# Mutating a minibinder against gamma-glutamylcyclotransferase

The target is gamma-glutamylcyclotransferase from *Diaphorina citri*.

Target sequence: MIEDHFYYFAYGSNISSSTLRKYCPTAEKVRLAKLNDYRLDFQFWATIVPHKNKHVWGVLWLIHNRDIPQLDYYEDVENGLYRVIQVDVEPHASTAIPITCRCYEMISVPTPEHCLTQQQNVNTHLEPGRKPATWYMKNIIDSSIENEIPEYYITELKSVPTVECEFRE

Starting binder: DEDRVYLIAKFRKLQMRYLQYAEAHPGLSPQQQFDKFRAIALAEAEDDEDYKDTQSDLYIIKALAFGPPA

Here is the predicted structure of the unmutated complex.
């Protein structure tokens, strides 16, 4: 038992150690892990949704409790972007005992597209608040490959529709 | 499409205001710069729809400044 630490399951951009350690400097990678009975979804940013017989691959981190305020700040818990949940993940190539982890689940956030749907008689196939940006998905795919997430899952990530939204500067 | 051009321009204007606010307040930490700007921008909202749209844009601006969430 590691006192004053918690397990954290990352399934999106925080699979990248360079991303996560930016606001959780105590983060230490434990191993690849799988969350069963959830599916990966995107509402501009990554989230997870309960879904029987689906699974989410990610990275299991061990983090000191003192980094919780910064992790919650960047997940924007205070302003309702994500909420904290506890999930049981299956550590890859290890014992079958699941590990209970801190995890973040997106709370629905209104998008600017609400106004656009009224003007259009047609679907909103260009809904930037729902499709992830191409740069964002590329970062997740690259980090997933680096962490040896299974190729079939990488193929699924590559199939996710994205938008060429230039919100970066 | 004119409405999308307008929305992108609106987002860029809000982002520029944040960056200008941050440059004008170098004595604040980066988190304080963003948090204080967020409060100002939301206080300017004209109605609930404008508030939600601004809030949505601000979480994108935060992620571009500090890194994407999740």
């Amino acid at each position: 038992m590691i006192e004053d630490h918690f397990y954290y399951f990352a399934y999106g951009s925080n699979i990248s150690s360079s991303t996560l350690r930016k606001y959780c400097p105590t983060a230490e990678k434990v191993r690849l892990a799988k969350l069963n009975d959830y599916r990966l979804d995107f509402q501009f940013w990554a989230t997870i949704v309960p879904h029987k017989n689906k699974h989410v691959w990610g990275v299991l981190w061990l983090i000191h409790n003192r980094d919780i305020p910064q992790l919650d700040y960047y997940e924007d818990v205070e302003n309702g972007l994500y909420r904290v949940i506890q999930v049981d993940v299956e550590p890859h190539a290890s014992t079958a005992i699941p590990i209970t982890c801190r995890c973040y689940e997106m709370i629905s956030v209104p998008t600017p597209e609400h106004c656009l749907t009224q003007q259009q008689n047609v679907n909103t196939h260009l809904e930037p608040g729902r499709k992830p940006a191409t740069w964002y998905m590329k970062n997740i795919i690259d980090s997933s490959i680096e962490n040896e997430i299974p190729e079939y899952y990488i193929t699924e990530l590559k199939s996710v529709p994205t938008v060429e939204c230039e919100f970066r500067e | 499409d004119e409405d999308r051009v307008y929305l992108i321009a609106k987002f860029r204007k809000l982002q520029m205001r944040y960056l200008q606010y941050a440059e004008a307040h170098p004595g604040l930490s980066p988190q304080q710069q963003f948090d204080k700007f967020r409060a100002i921008a939301l206080a300017e909202a004209e109605d609930d729809e404008d508030y939600k749209d601004t809030q949505s844009d601000l979480y994108i601006i935060k992620a571009l400044a500090f890194g994407p969430p999740a």

All structures and binding outcomes here are computed predictions, and none has been tested experimentally.

## A63R+P68N

Q: Suppose we put A63R+P68N into the starting binder, our first working design. Is that a predicted upgrade?

A: No, a large downgrade. Binder Ala63 originally rests on target Trp45, and binder Pro68 against target Ser13, Trp45, Trp135 and Tyr136. The candidate has no reliable placement, perhaps because polar replacements suit this aromatic patch poorly.

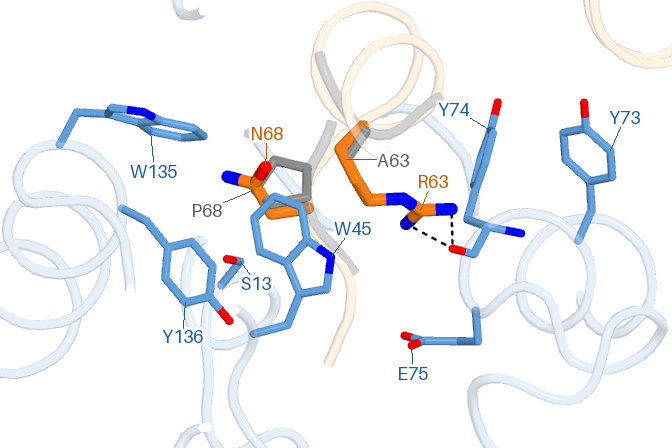
A63R+P68N near target Ser13, Trp45 and Trp135, with old side chains gray, new ones orange and target residues blue. Here and below, any dashes link polar atoms that lie close in one sampled model; some don't hold up in repeat predictions, and the text doesn't count them.

## I60W

Q: Does I60W enhance predicted binding?

A: No, it reduces it. Ile60, in binder helix 3, touches target Phe44 and Phe167. Tryptophan keeps the former but trades the latter for target Trp45, Pro112 and His114. The smaller side chain apparently fits better despite reaching less surface.

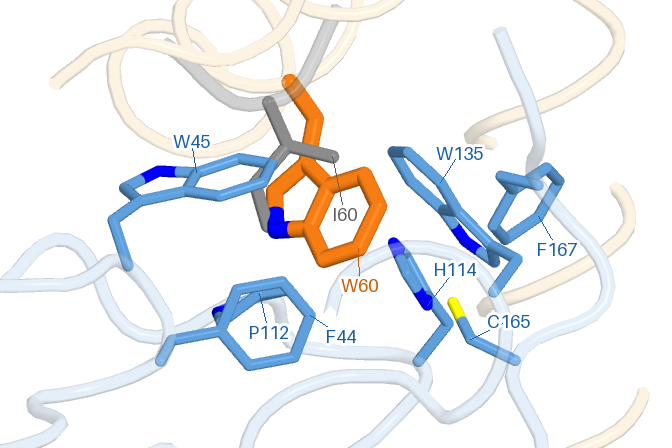
I60W near target Phe44, Trp45, Pro112, His114 and Phe167.

## L7V+D35I+E49A

Q: Is L7V+D35I+E49A expected to increase affinity?

A: No, a decrease is expected. Asp35, in binder helix 2, hydrogen-bonds to target Tyr73, whereas isoleucine can only lean against it. That loss is the likeliest cause, since binder Val7 merely grazes the target and position 49 stays clear.

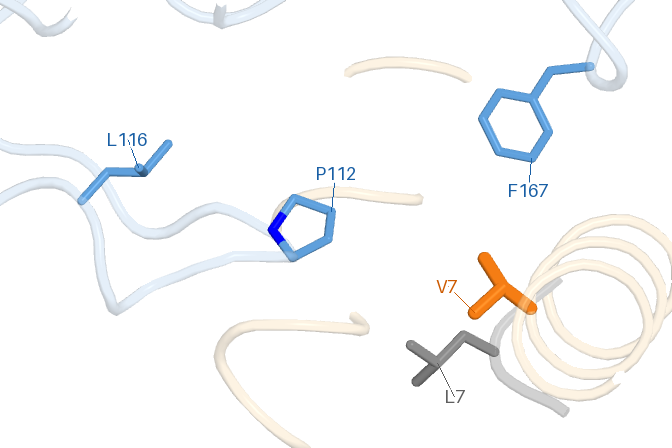
L7V near target Pro112, Leu116 and Phe167.

## D3N+E49D+P69G

Q: Claim: D3N+E49D+P69G is a better predicted binder than the working design. Agree or disagree?

A: Disagree, it is about equal and is set aside. The binder's tail loses Pro69's packing against target Trp45, Leu81 and Tyr82. The binder shifts, and glycine's backbone bonds to target Ser13, Asn14 and Glu75, possibly compensating. Neither other mutation makes lasting contact.

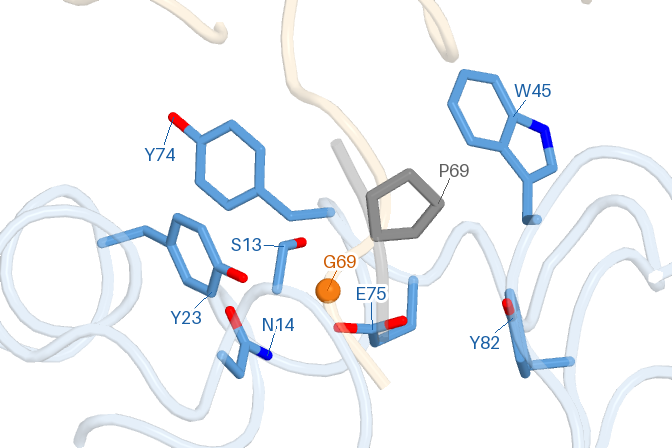
P69G near target Ser13, Asn14, Trp45 and Glu75.

## R12N

Q: Suppose we swap in R12N. Would that upgrade modelled binding?

A: No, it is a wash. Arg12, in binder helix 1, hydrogen-bonds to the backbone of target Glu166. Asparagine drops that bond, which therefore looks dispensable.

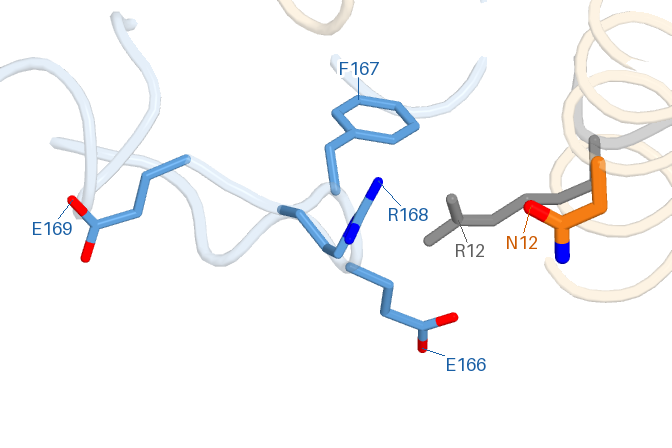
R12N near target Glu166 and Phe167.

## K62S+P69I

Q: Does K62S+P69I enhance computed binding?

A: No, it reduces it sharply, leaving no dependable bound arrangement. Binder Lys62 forms a salt bridge with target Asp76 and bonds to target Tyr73's backbone. Serine lacks that charge and reach, though isoleucine may also disturb the tail's fit.

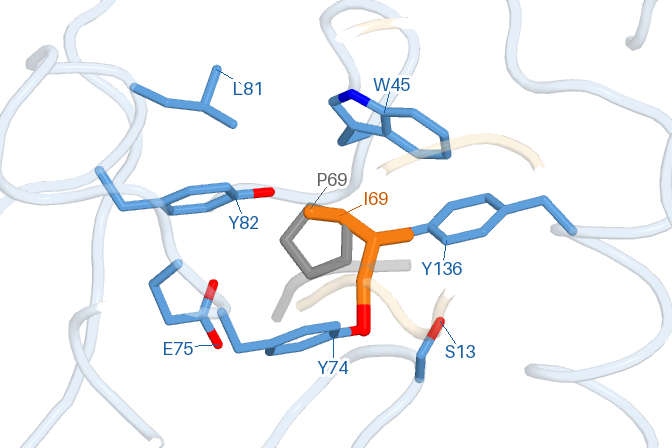
P69I near target Trp45, Glu75, Leu81 and Tyr82.

## F11G+Y59F

Q: Is F11G+Y59F expected to raise affinity?

A: Yes, and this candidate becomes the working design. Binder Tyr59 lies against target Leu81 and Val109; without the hydroxyl, the ring meets target Asp76, Asn79 and Leu81. Binder Gly11 gives up most contact with target Phe167, which binder Arg12 and Asp57 now touch. Either mutation could be responsible.

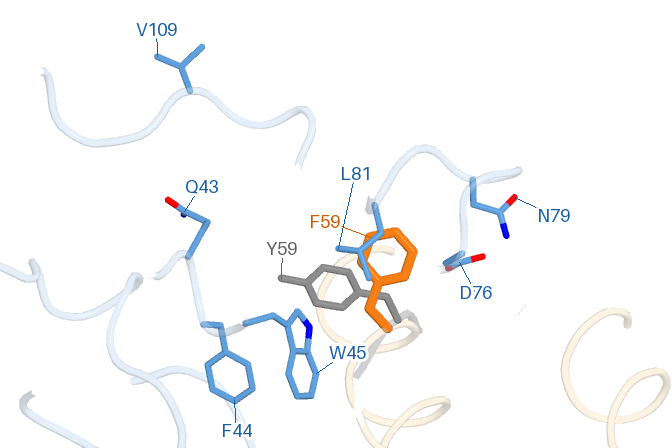
Y59F near target Asp76, Asn79, Leu81 and Val109.

## A70G

Q: Claim: A70G beats the working design in predicted binding. Agree?

A: Disagree, it is about level. The binder's terminal residue stops packing against target Tyr11 and Tyr82, but its backbone bonds to target Ser13 and Glu75, which may be anchorage enough.

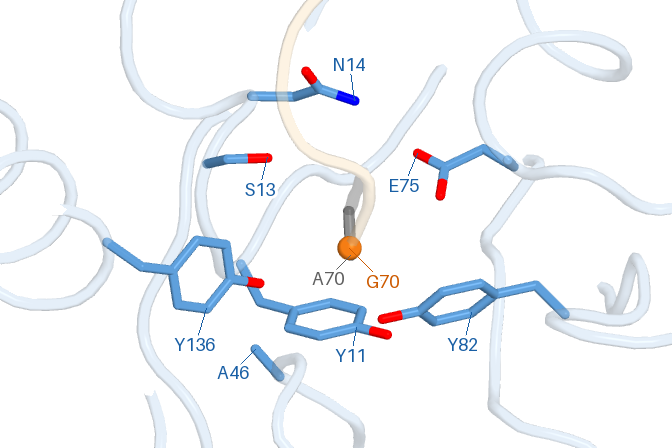
A70G near target Tyr11, Ser13, Glu75 and Tyr82.

## I8V+F66V

Q: Suppose we try I8V+F66V. Is an upgrade predicted?

A: No, a downgrade. Binder Phe66 sits against target Tyr74, while valine offers only a backbone bond to target Tyr23. Binder position 8 also loses target Cys165. Shrinking either side chain plausibly sacrifices buried surface.

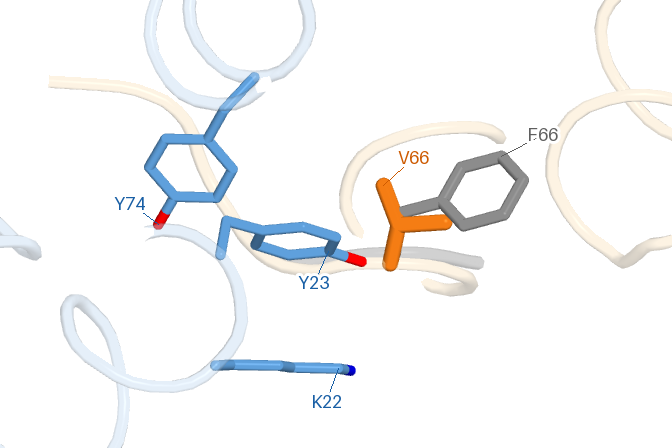
F66V near target Lys22, Tyr23 and Tyr74.

## F37L

Q: Does F37L enhance modelled binding?

A: Yes, and it is carried forward. Neither side chain steadily touches the target, so the effect is presumably indirect, perhaps through the seating of binder helix 2. Nearby, binder Gln31 gains hydrogen bonds to target Gln70 and Tyr74, and binder Arg38 gains a salt bridge to target Asp76.

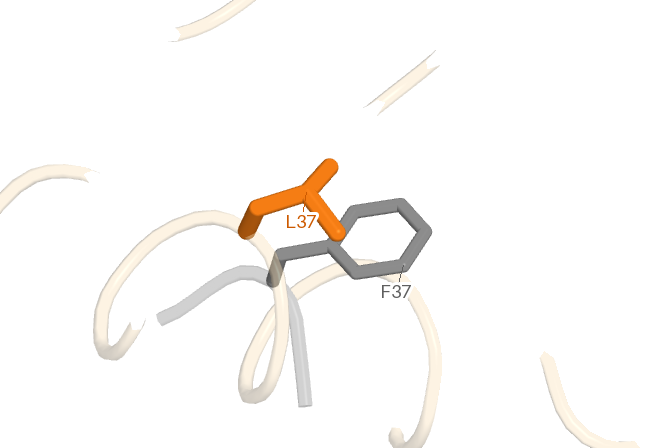
F37L, with no target residue close enough to draw.

## L19E

Q: Is L19E expected to increase affinity?

A: No change is expected. Position 19, in binder helix 1, makes no lasting target contact with either side chain. A new bond elsewhere, from binder Ser56 to target Arg130, brings no evident benefit.

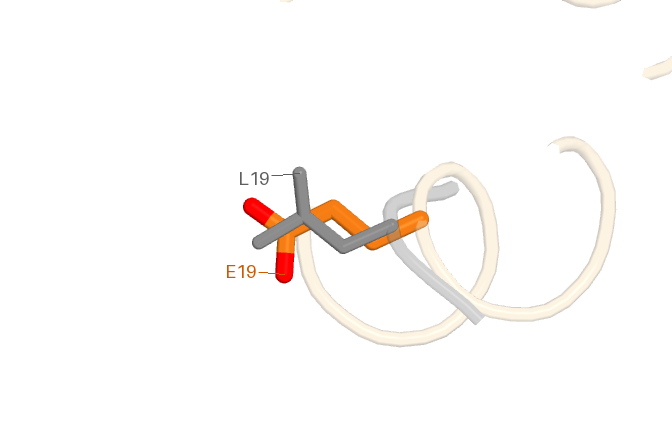
L19E, with no target residue in drawing range.

## A22V

Q: Claim: A22V makes a better predicted binder. Agree or disagree?

A: Disagree, it is about equal. Both alanine and valine at this site in binder helix 1 stay off the interface, so the added bulk probably has little to offer.

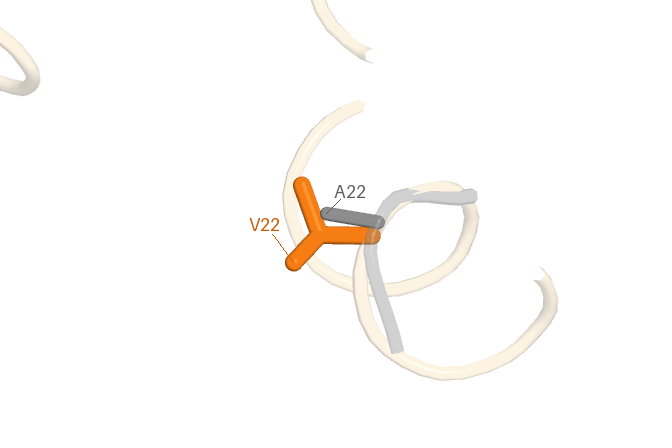
A22V, with the target too distant to appear.

## I8N+Q31W

Q: Suppose we introduce I8N+Q31W. Would computed binding improve?

A: No, this is a major downgrade. Binder Trp31 presses against target Gln70 and Tyr73 but loses glutamine's hydrogen bonds, while binder Asn8 meets target His114. The binder shifts, and its Ile60 leaves target Trp45 and Phe167. Bulk at a polar contact may be the trouble, though neither mutation is tested alone.

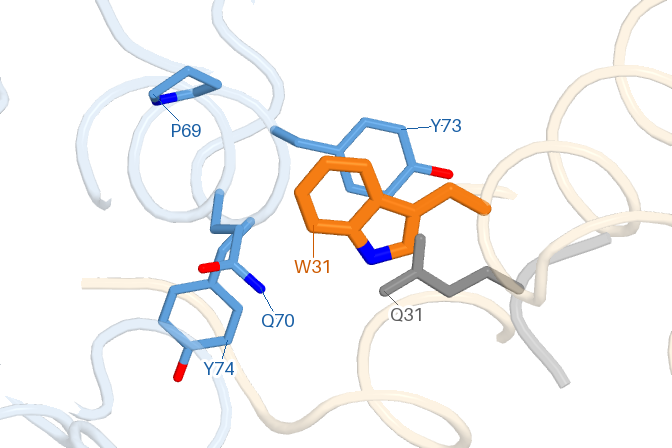
Q31W near target Gln70, Tyr73 and Tyr74.

## A70T

Q: Does A70T enhance predicted binding?

A: No, it is essentially unaltered. Threonine keeps alanine's packing against target Tyr11 and Tyr82 and adds a side-chain hydrogen bond to target Glu75. That bond may only repay the cost of displacing water.

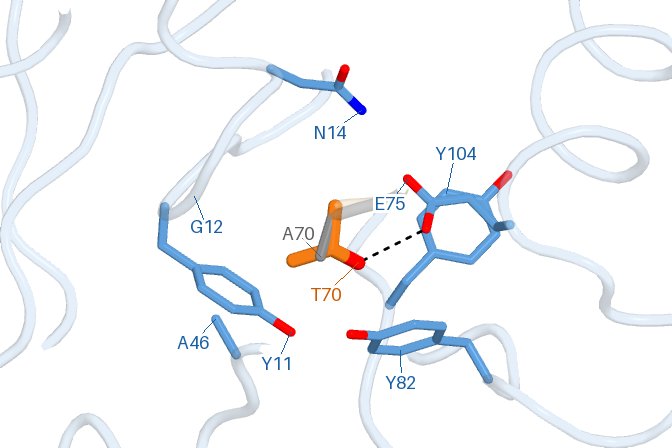
A70T near target Tyr11, Glu75 and Tyr82.

## F34M+R38Y

Q: Should we expect F34M+R38Y to increase affinity?

A: No, expect a large decrease. Binder position 34 only brushes target Tyr73 either way. Binder Tyr38 replaces arginine's salt bridge to target Asp76 with a hydrogen bond, and binder Gln31 loses its hydrogen bonds. Removing a positive charge beside an acid is a likely contributor.

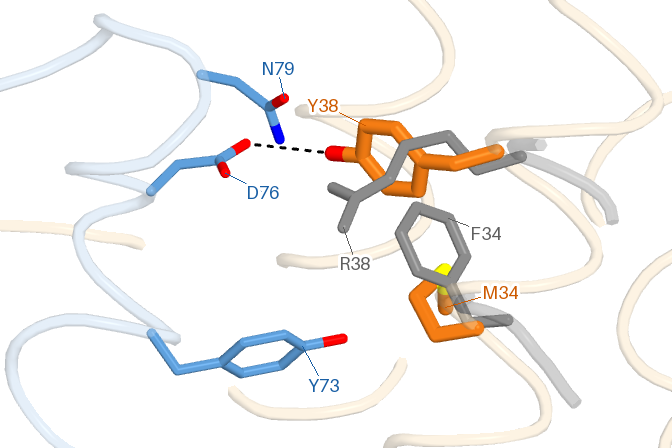
F34M+R38Y near target Tyr73, Asp76 and Asn79.

## F34A+F66L

Q: Claim: F34A+F66L is predicted to bind better than the working design. Agree?

A: Disagree, it fares far worse and finds no convincing placement. It removes binder Phe66's ring from target Tyr74, along with binder Phe34, which only skims target Tyr73 but might support the binder's own fold.

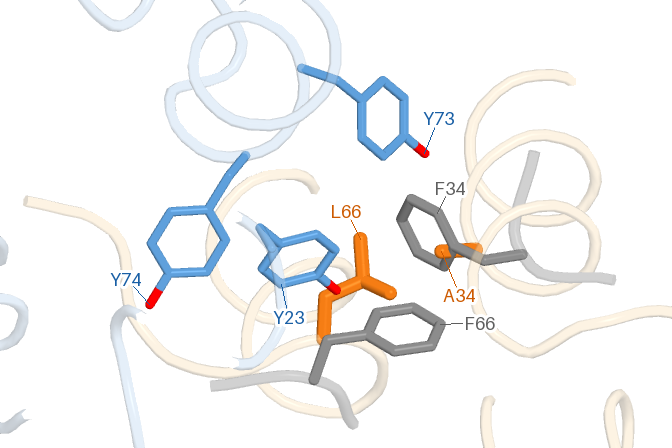
F34A+F66L near target Tyr23, Tyr73 and Tyr74.

## R12M+F66W

Q: Suppose we substitute R12M+F66W. Is that a predicted upgrade?

A: No, more of a wash. Binder Met12 keeps contact with target Phe167 but loses arginine's salt bridge to target Glu166. Binder Trp66 exchanges phenylalanine's packing for light contact with target Lys22, Tyr23 and Tyr74, suggesting that another large aromatic is tolerable even when loosely seated.

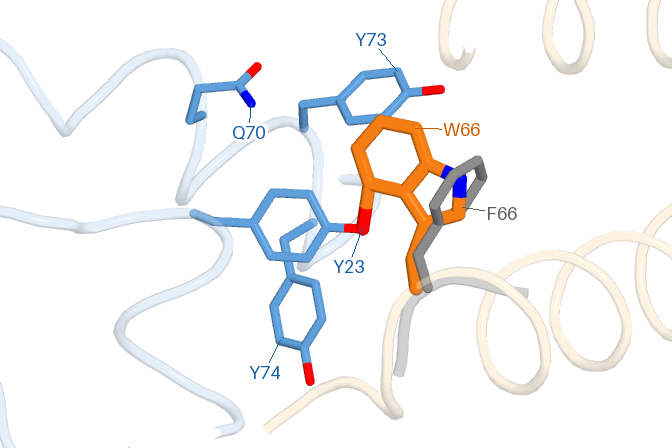
F66W near target Tyr23, Tyr73 and Tyr74.

## G11F+Q31E+A63G

Q: Does G11F+Q31E+A63G enhance computed binding?

A: Yes, and it becomes the working design. Restored binder Phe11 again lies against target Phe167. Binder Glu31 loses glutamine's bond to target Gln70 but keeps the one to target Tyr74 and now also packs against that residue. Binder Gly63 eases off target Trp45 as the binder shifts, and binder Phe59's backbone bonds to that tryptophan. Removing the methyl may make room for this, but the credit cannot be divided.

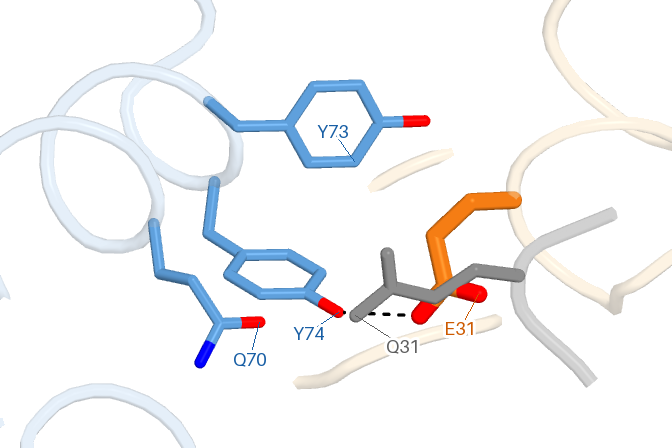
Q31E near target Gln70, Tyr73 and Tyr74.

## L19E revisited

Q: Is L19E expected to increase affinity in this new background?

A: No, again no change is expected, and leucine stays. Binder position 19 still does not engage the target with either side chain.

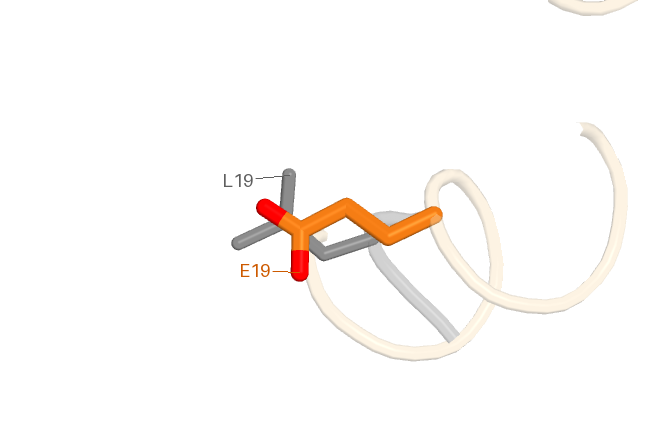
L19E, with no target residue near enough to show.

## What the predictions favor

The best design carries Q31E+F37L+Y59F+A63G, with binder Phe11 restored. It is predicted to bind far better than the start, through a confidently modelled interface.

Final binder: DEDRVYLIAKFRKLQMRYLQYAEAHPGLSPEQQFDKLRAIALAEAEDDEDYKDTQSDLFIIKGLAFGPPA

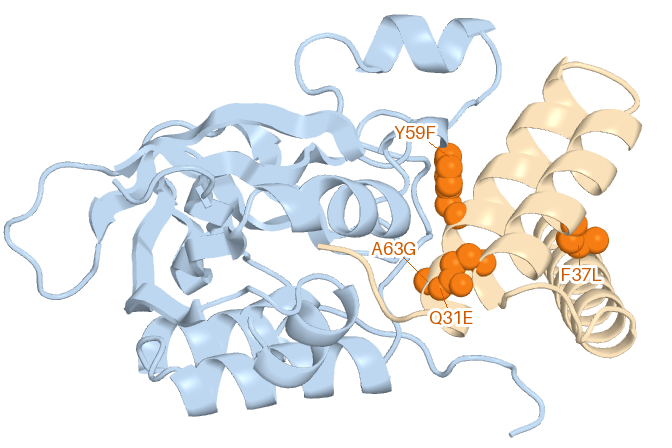
The final complex, with the target pale blue, the binder pale orange and side chains that differ from the start as orange spheres.

The predictions favor polar partners for the target's Tyr73, Tyr74 and Asp76: binder Glu31 and Asp35 to hydrogen-bond with the tyrosines, and positively charged binder Arg38 and Lys62 to pair with the aspartate. Leucine at binder position 37, the only improvement isolated to one mutation, seems to help indirectly.

Around these, they favor hydrophobic packing: binder Phe59 on target Leu81, binder Ile60 on target Phe44, binder Phe11 and Leu64 on target Phe167, and a large aromatic at binder position 66 near target Tyr74. Binder position 63 is small in every favored design. In the binder's tail, Pro68 lies against the target's aromatic patch, while position 69 accepts proline or glycine, and position 70 alanine, glycine or threonine.

They disfavor tryptophan at binder position 60. With less certainty, since these mutations come in combinations, they also argue against removing the binder's charges at 35, 38 or 62, shrinking 34 or 66, or introducing Trp31, Arg63, Asn68 or Ile69. The mutations tried at binder positions 12, 19 and 22 offer no predicted gain.